# Mutating an antibody Fv against adenylate kinase

The target is adenylate kinase from Burkholderiales, an enzyme that interconverts adenine nucleotides. The site lies mainly toward its C-terminus, across helices, a loop and a short strand.

Target sequence: MTLFVSGVHAVGKTFVLGPVCKALRVRHATASQLIKEQRNLANWTVSRQVDDIEENQQALIAAVSRLADAEIPVVLDGHFVLRRGAGVHERIGVDTYVQLKIEGVLLLEAPTATVEERLRQRGDTTWTSSEIEAFSKMEREQAEHVCRQLNLPLVRLCTPTEFEVRDALTKLLRM

Starting binder: VH: QVQLVQSGAEVKKPGASVKVSCKAFGYNFTEYALHWVRQAPGQGLEWVGWIRPIDGKTNYAQKFQGRVTMTRDTSISTAYMELSRLRSDDTAVYYCARLANDNQEEAIWGQGTMVTVSS VL: DIQMTQSPSSVSASVGDRVTIACRASESVADLLNWYQQRPGKAPQLLIYAATNLGSGVPSRFSGSGSGTDFTLTINSLQPEDFATYYCQQRFSPPYTFGGGTKLEIK

Structure prediction before any mutation:
């Protein structure tokens, strides 16, 4: 069972997911951490001419596949849209989520001002409020698109409490 | 104009198979799952299963497991439902549909295909 | 499988009346419940999705309420064209089961 949790940077998903996943006794993993771990394995290879984004997607798929083989339930914390640079966004294709064997999606959202304040507090000044809005909209649209194509449940929560996140994940685990 | 157009009525004998088609118009066929729902004469609606066109993954109601096969041909935006080892109680109108959920506010139903199974 | 029970099985009412139809799930389906209208000889049509949301083009006299196991469809100010059979369907987990239907007859 792999559930996917997404949302714009600084929306608060890692902060809320840690305690909630511990309480639910499921593995919380970030896509970036799994990619880093997978690319550091001695037997990791990719075909030549694979760019860094494609290599990261392949690494993520391999890492999640290993967790599925061990029958470990996973809440995968990641994105549907990549920020390649300030104002440069790229949607991740549906095939990635087919290969990840995602069975449900939780999308976390927050008001633009909340996201902007959190980014400022952690010292990230590379985001404008218009870019936050555009990325958040694109993230939601891609989540909706992928879930429609794959017939997956999608739950959207705005600035949720830990209880609301736990309730949503519990429902998704049953679906 | 978004619509689902189904193949015509079928008359079959017990033990035979039937294959009903559902052609999609006016939208990207791979963006939505298609469900199959049947209705026996004078009876309620019964969910048969779904297929997602992007990769062909299916889910069947247990009652039909082993007798139903759902397929699709994305090149002609068409889904198929085949029901084998027909019995008289399989006599029904068979619908294909895009069904709504909390991510999808629109529903589209085909016109239905009458399948009659009689000896 | 999640069993869906509708009540009543039929109801007779006059134009202008308020009609309510109940749907009960054998276990929680959260808010993932749809309502459909089926006129004689026609395919079903969506009325309500996700328990409370009006489908596209559906008149505002229709409304849905409830969550968990108990749901209600309400028709305010019944019209002659509302003569039909009404079905609920849970969308929580497959098989996506339907209620047995409620036939609405206009006096």
């Amino acid at each position: 069972m792999t559930l996917f949790v997404s949302g714009v940077h600084a929306v608060g998903k890692t902060f809320v997911l840690g305690p909630v996943c511990k309480a639910l006794r499921v593995r919380h993993a970030t896509a970036s951490q799994l990619i880093k771990e997978q690319r550091n394995l001695a037997n990791w290879t990719v075909s030549r001419q694979v760019d860094d984004i494609e290599e990261n997607q392949q690494a993520l798929i391999a890492a999640v596949s290993r967790l599925a083989d061990a029958e470990i339930p996973v809440v995968l914390d990641g994105h549907f849209v990549l920020r390649r640079g300030a104002g440069v966004h790229e949607r991740i294709g549906v095939d990635t989520y087919v290969q990840l064997k995602i069975e449900g999606v939780l999308l976390l959202e927050a008001p633009t001002a909340t996201v902007e304040e959190r980014l400022r507090q952690r010292g990230d000044t590379t985001w404008t409020s218009s870019e936050i809005e555009a990325f958040s909209k694109m993230e939601r649209e891609q989540a909706e698109h992928v879930c429609r194509q794959l017939n997956l449940p999608l739950v959207r929560l705005c600035t949720p409490t830990e209880f609301e996140v736990r309730d949503a994940l519990t429902k998704l685990l049953r679906m | 104009q978004v619509q689902l157009v189904q193949s015509g009525a079928e008359v079959k004998k017990p033990g035979a198979s039937v294959k009903v088609s559902c052609k999609a118009f006016g939208y990207n066929f791979t963006e939505y799952a298609l469900h199959w729902v049947r209705q026996a004469p004078g009876q309620g609606l019964e969910w048969v299963g779904w297929i997602r066109p992007i990769d062909g993954k299916t889910n069947y109601a247990q009652k039909f497991q082993g007798r139903v096969t759902m397929t699709r041909d994305t090149s002609i935006s068409t889904a198929y439902m085949e029901l084998s080892r027909l019995r008289s109680d399989d006599t029904a109108v068979y619908y294909c549909a895009r069904l709504a959920n909390d991510n999808q506010e629109e529903a589209i139903w085909g016109q239905g295909t009458m399948v009659t199974v009689s000896s | 499988d999640i069993q869906m029970t509708q009540s009543p099985s039929s109801v007779s009412a006059s134009v202008g009346d308020r009609v309510t139809i109940a749907c009960r799930a054998s276990e929680s389906v959260a808010d993932l419940l749809n309502w459909y209208q089926q006129r004689p000889g026609k395919a079903p049509q969506l009325l309500i999705y996700a328990a409370t949301n009006l489908g596209s083009g559906v008149p505002s006299r229709f409304s849905g309420s409830g969550s968990g196991t108990d749901f209600t469809l309400t028709i305010n100010s019944l019209q002659p064209e509302d003569f039909a059979t009404y079905y609920c369907q849970q969308r929580f987990s497959p098989p996506y089961t339907f209620g047995g239907g409620t036939k609405l007859e206009i006096k």

Every structure and outcome here is computed, and none has been checked by experiment. Binder residues are marked heavy or light, and numbering is sequential along each chain. Each step mutates the parent sequence, meaning the best design so far, and is compared with it.

## Heavy D102V

What does heavy D102V do to affinity for the target? It is predicted to lower it sharply.

In CDR-H3, heavy D102 only grazes target L154. Valine would seem a suitable neighbour for leucine, but the variant cannot be placed reliably on the target, so no contacts explain the loss. The parent sequence stays.

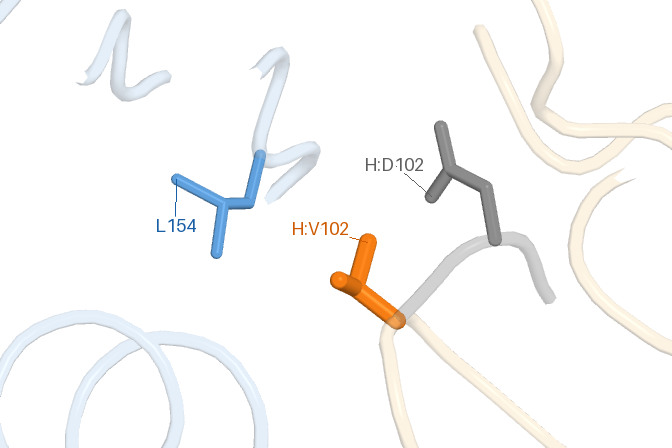
Heavy D102V beside target L154, with the old side chain gray, the new one orange and the target blue. Only one of the repeated predictions is pictured each time, with dashes for its possible hydrogen bonds; the description keeps to bonds found in a majority of the models.

## Heavy D102V and light A30F

Does pairing heavy D102V with light A30F strengthen, weaken or preserve binding? It strengthens it, by this prediction.

In CDR-L1, alanine rests against target K171 alone, while phenylalanine also reaches V155 and A168. Heavy V102 now packs against target L154. Heavy N101 gains a hydrogen bond to the target C147 backbone, light R91 gains one to target N151, and light F92 meets target L172. Light E27 loses its salt bridge to target R174.

Since the valine fares badly alone, light A30F makes the difference here, probably by covering a nonpolar patch. Both mutations carry forward.

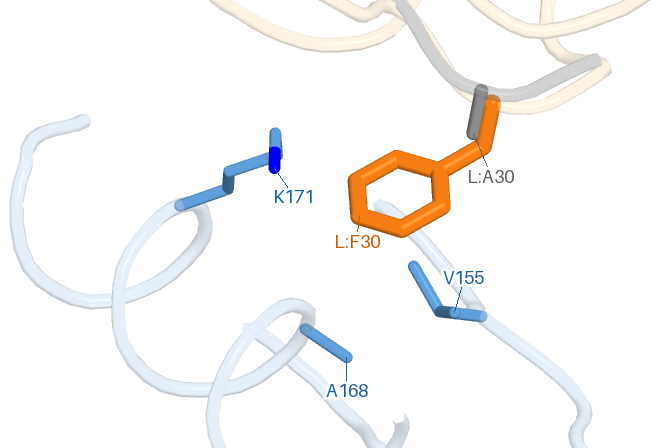
Light A30F with target V155, A168 and K171, the old binder overlaid on the new pose.

## Heavy Y32G

How does heavy Y32G affect recognition of the target? Predicted recognition suffers.

This CDR-H1 tyrosine lies against target R148. Glycine gives up that contact and forms a backbone-to-backbone hydrogen bond with target Q149. Heavy V102 picks up target E144, but heavy W50 leaves target N151. The gains apparently do not repay the lost aromatic packing, and tyrosine stays.

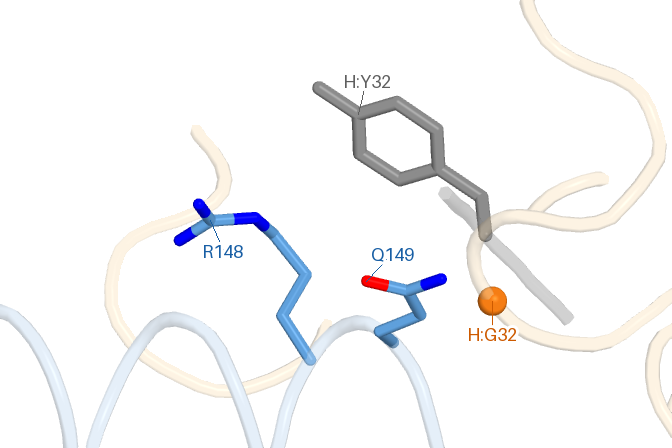
Heavy Y32G with target R148 and Q149.

## Heavy N101W and light R91H

Do heavy N101W and light R91H damage binding? They don't; modelled binding improves.

In CDR-H3, asparagine hydrogen-bonds to the target C147 backbone. Tryptophan instead lies against target N151 and L152 and bonds to the L152 backbone. In CDR-L3, histidine gives up arginine's hydrogen bond to target N151 and finds no lasting contact. Heavy H35 now bonds to that asparagine, and heavy V102 meets target E144.

The broad indole may cover the target loop better, although neither mutation is tested alone. Both join the parent sequence.

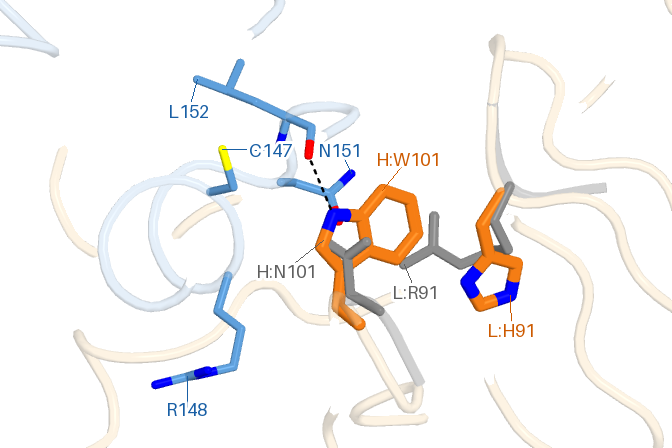
Heavy N101W and light R91H with target C147, R148, N151 and L152.

## Heavy E31R and heavy A33L

What do heavy E31R and heavy A33L do to affinity? Computed affinity falls steeply.

In the parent sequence's CDR-H1, heavy E31 brushes target R148 and Q149, and heavy A33 sits against target N151. The variant has no dependable pose. Leucine may crowd a space suited to a methyl group, or arginine may repel target R148, but this step cannot separate the two. Neither is kept.

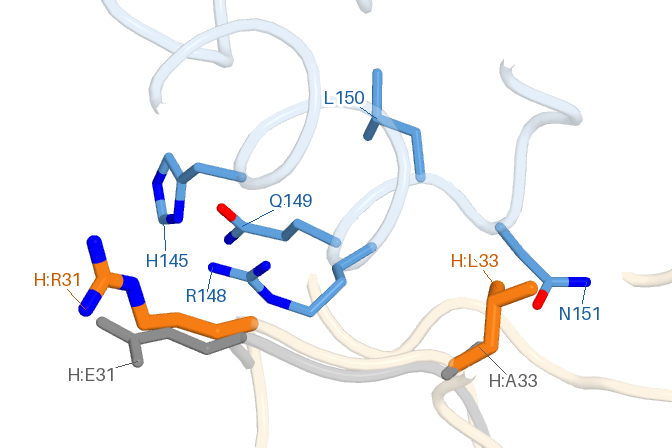
Heavy E31R and A33L overlaid on the earlier pose, near target H145, R148, Q149, L150 and N151.

## Light F92Y

Is binding stronger, weaker or unchanged with light F92Y? Much weaker, by this prediction.

This CDR-L3 phenylalanine packs among target P153, K171, L172 and M175. Tyrosine keeps most of that packing, but at K171 trades it for a hydrogen bond to the backbone. The contacts alone hardly explain so large a drop; perhaps a hydroxyl is costly to bury in these largely nonpolar surroundings. Phenylalanine stays.

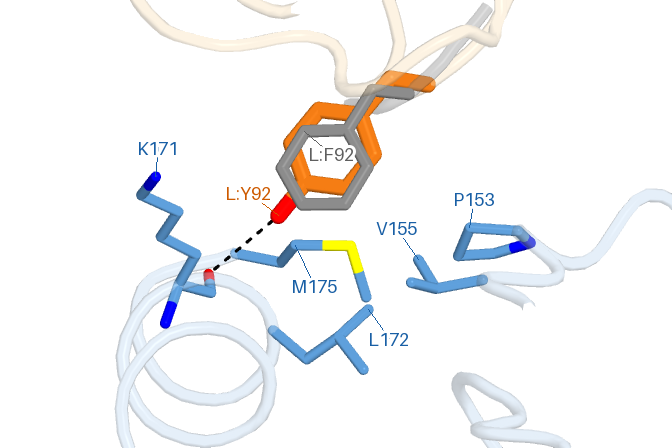
Light F92Y with target P153, K171, L172 and M175.

## Heavy D55W and light F92M

How well does the binder recognise the target with heavy D55W and light F92M? Predicted recognition suffers badly.

Heavy D55 in CDR-H2 touches target V98, while light F92 occupies the patch around target L172. Tryptophan adds bulk and removes a charge, and methionine replaces a rigid ring with a flexible chain. Either could be responsible, and the variant's placement is too uncertain to show new contacts. Both are dropped.

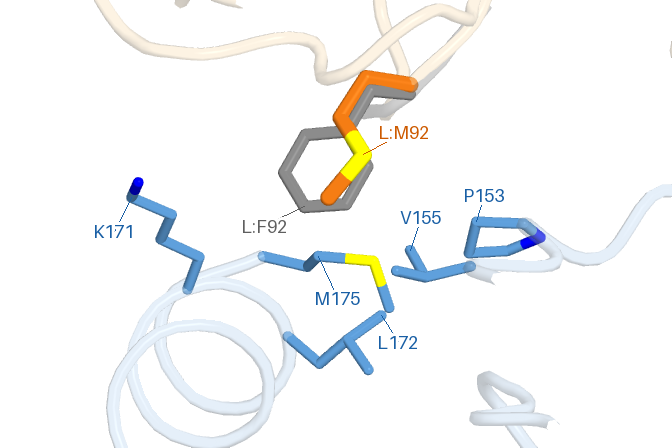
Light F92M overlaid on the earlier pose, near target P153, K171, L172 and M175.

## Light F30L and light F92M

Is binding harmed by light F30L and light F92M? It is; computed binding suffers greatly.

Light L30 keeps target V155 and K171 but misses A168. Light M92 keeps target K171 and L172 but loses P153 and M175. Light L32 also comes away from target P153. Both replacements are hydrophobic, which suggests that shape and reach matter as well, though their shares of the loss are unknown. The parent sequence keeps both rings.

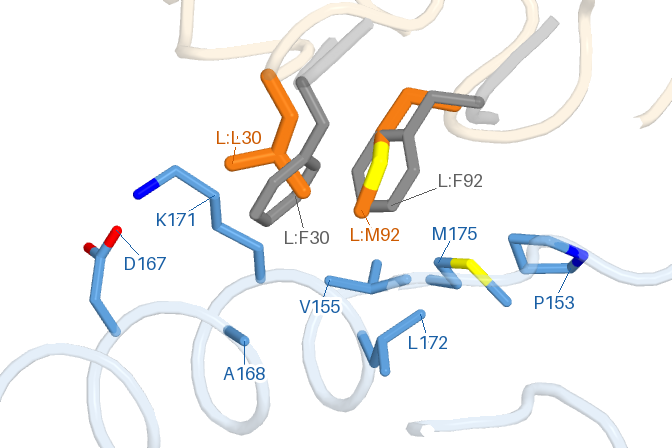
Light F30L and F92M with target P153, V155, A168, K171, L172 and M175.

## Light P94N

What does light P94N do to affinity? It raises predicted affinity.

Neither residue at this CDR-L3 position holds a contact with the target. The differences appear elsewhere: heavy E31 forms a salt bridge with target R148, and heavy W101 packs against target C147. Hydrogen bonds from heavy H35 to target N151 and from heavy W101 to the target L152 backbone disappear.

Removing proline's constraint may let the binder settle differently, but no direct contact explains the gain. The mutation carries forward.

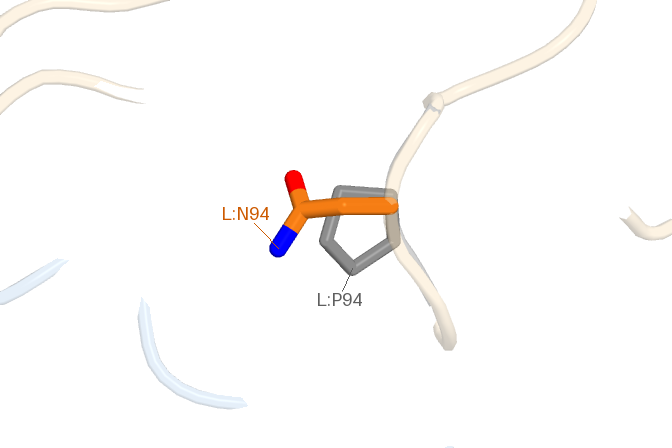
Light P94N, with no target residue near enough to be drawn.

## Heavy W101I and light F30V

Do heavy W101I and light F30V strengthen, weaken or preserve binding? They roughly preserve it, by this prediction.

Tryptophan spans target C147, R148, N151 and L152, whereas isoleucine touches only N151. Light V30 retains only target V155. The heavy E31 salt bridge goes, as do the contacts of heavy D55 with target V98 and light F92 with target P153.

In return, heavy V102 reaches target C147 and R148, and heavy H35 bonds to target N151 again. These neighbours may compensate for the smaller side chains. The parent sequence stays.

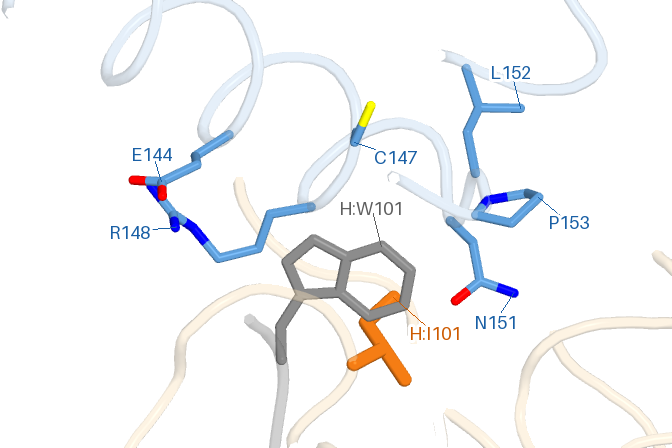
Heavy W101I with target C147, R148, N151 and L152.

## Heavy E31R and heavy V102T

What happens to recognition with heavy E31R and heavy V102T? Modelled recognition looks essentially the same.

Arginine gives up the salt bridge to target R148 and rests against target H145. Threonine packs against target L154, where valine only skims E144 and L154. Heavy W101 trades packing on target C147 for hydrogen bonds to the C147 and L152 backbones, and heavy H35 bonds to target N151.

Arginine's tolerance here casts suspicion on heavy A33L in the earlier pair, though the backgrounds differ. Neither mutation is kept.

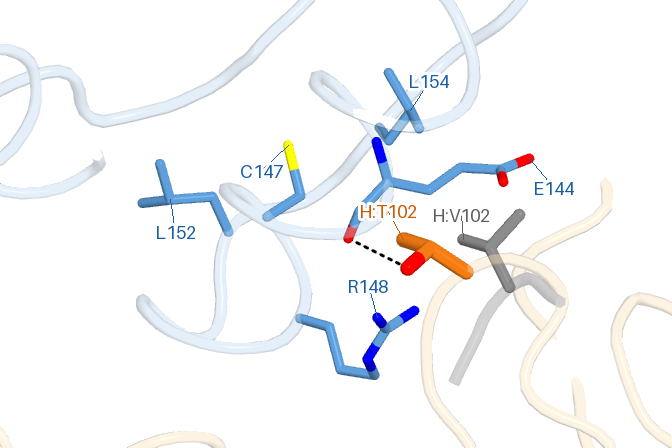
Heavy V102T with target E144, C147, R148, L152 and L154.

## Heavy Y32G and light N94R

Do heavy Y32G and light N94R damage binding? They don't; predicted binding is stable.

Glycine again exchanges packing on target R148 for a backbone bond to Q149. Light R94 just reaches target E103 and M175, where asparagine holds no contact. Heavy T30 loses its bond to target Q149, and heavy E31 leaves its salt bridge to pack on that glutamine. Heavy W101 loses target C147 but bonds to the L152 backbone, while heavy H35 bonds to target N151.

Unlike the earlier glycine variant, this one keeps heavy W50 against target N151, which may soften the effect. The parent sequence is unchanged.

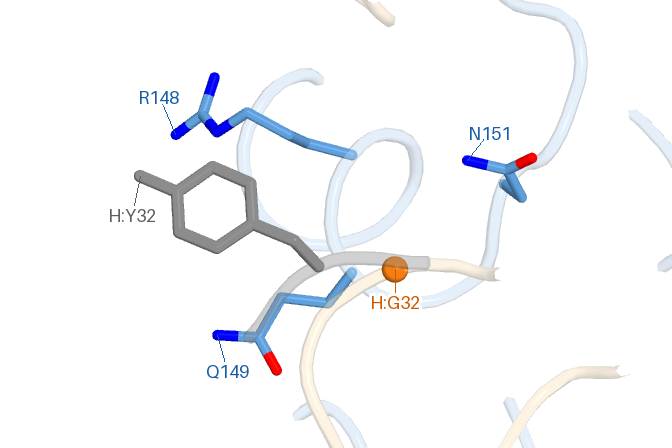
Heavy Y32G with target R148, Q149 and N151.

## Heavy R52K and light F30N

What do heavy R52K and light F30N do to affinity? They are expected to lower it greatly.

Heavy R52 in CDR-H2 packs against target L150 and hydrogen-bonds to its backbone. Lysine keeps the charge but lacks the flat guanidinium group. Asparagine at light 30 brings a polar amide to the patch of target V155, A168 and K171. Both are plausible costs, but no trustworthy pose emerges to distinguish them. Neither carries forward.

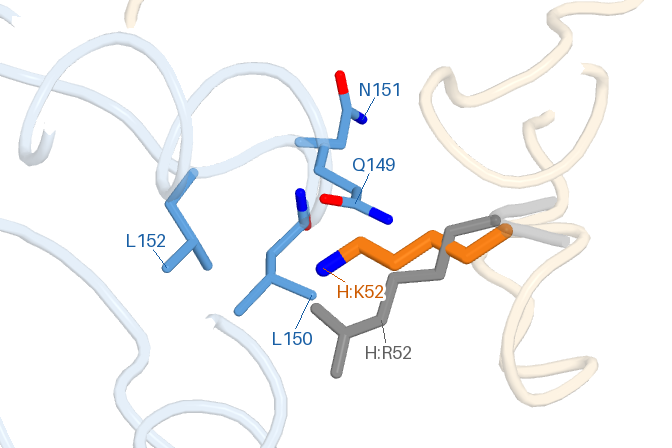
Heavy R52K overlaid on the earlier pose, near target Q149, L150, N151 and L152.

## Heavy D55N

Does heavy D55N strengthen, weaken or preserve binding? It weakens it severely, by this prediction.

Asparagine is close to aspartate in size but neutral, and the variant finds no reliable placement. The aspartate's contact with nonpolar target V98 does not explain a need for charge. The carboxylate might instead help hold CDR-H2 in shape. Aspartate stays.

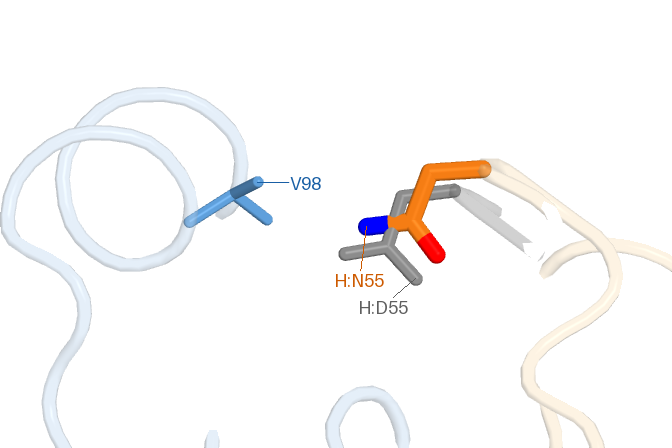
Heavy D55N overlaid on the earlier pose, near target V98.

## The resulting design and its interface

The best design carries heavy N101W and D102V with light A30F, R91H and P94N. It is predicted to bind far better than the start, and its interface is modelled with confidence.

Final binder: VH: QVQLVQSGAEVKKPGASVKVSCKAFGYNFTEYALHWVRQAPGQGLEWVGWIRPIDGKTNYAQKFQGRVTMTRDTSISTAYMELSRLRSDDTAVYYCARLAWVNQEEAIWGQGTMVTVSS VL: DIQMTQSPSSVSASVGDRVTIACRASESVFDLLNWYQQRPGKAPQLLIYAATNLGSGVPSRFSGSGSGTDFTLTINSLQPEDFATYYCQQHFSNPYTFGGGTKLEIK

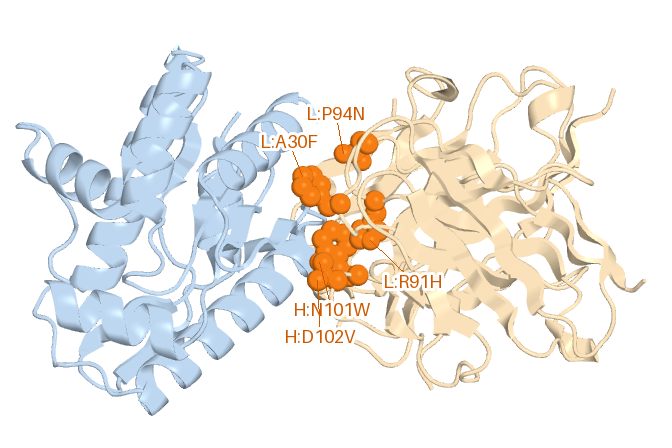
The whole final complex, with the target pale blue, the binder pale orange and side chains that differ from the start as orange spheres.

On the light chain, the predictions favor nonpolar packing. Phenylalanine at light 92 covers target P153, K171, L172 and M175, and every variant replacing it fares much worse. Phenylalanine also suits light 30, against target V155, A168 and K171, although valine is tolerated alongside heavy W101I. Asparagine is preferred to proline at light 94, apparently indirectly.

On the heavy chain, they favor close coverage of target C147 through L152. Tryptophan at heavy 101 spans much of this stretch, with isoleucine tolerated in one pairing. Heavy Y32 lies on target R148, small heavy A33 and aromatic heavy W50 meet target N151, and heavy R52 bonds to the target L150 backbone. Heavy 55 favors aspartate, while heavy 31 and 102 allow some variation.

The clearest mutations to avoid, each unfavorable alone, are light F92Y and heavy D55N. Heavy Y32G and heavy D102V also lose alone, but depend on their company. Heavy A33L, R52K and D55W and light F30L, F30N and F92M are suspect, having appeared only in pairs predicted to bind much worse.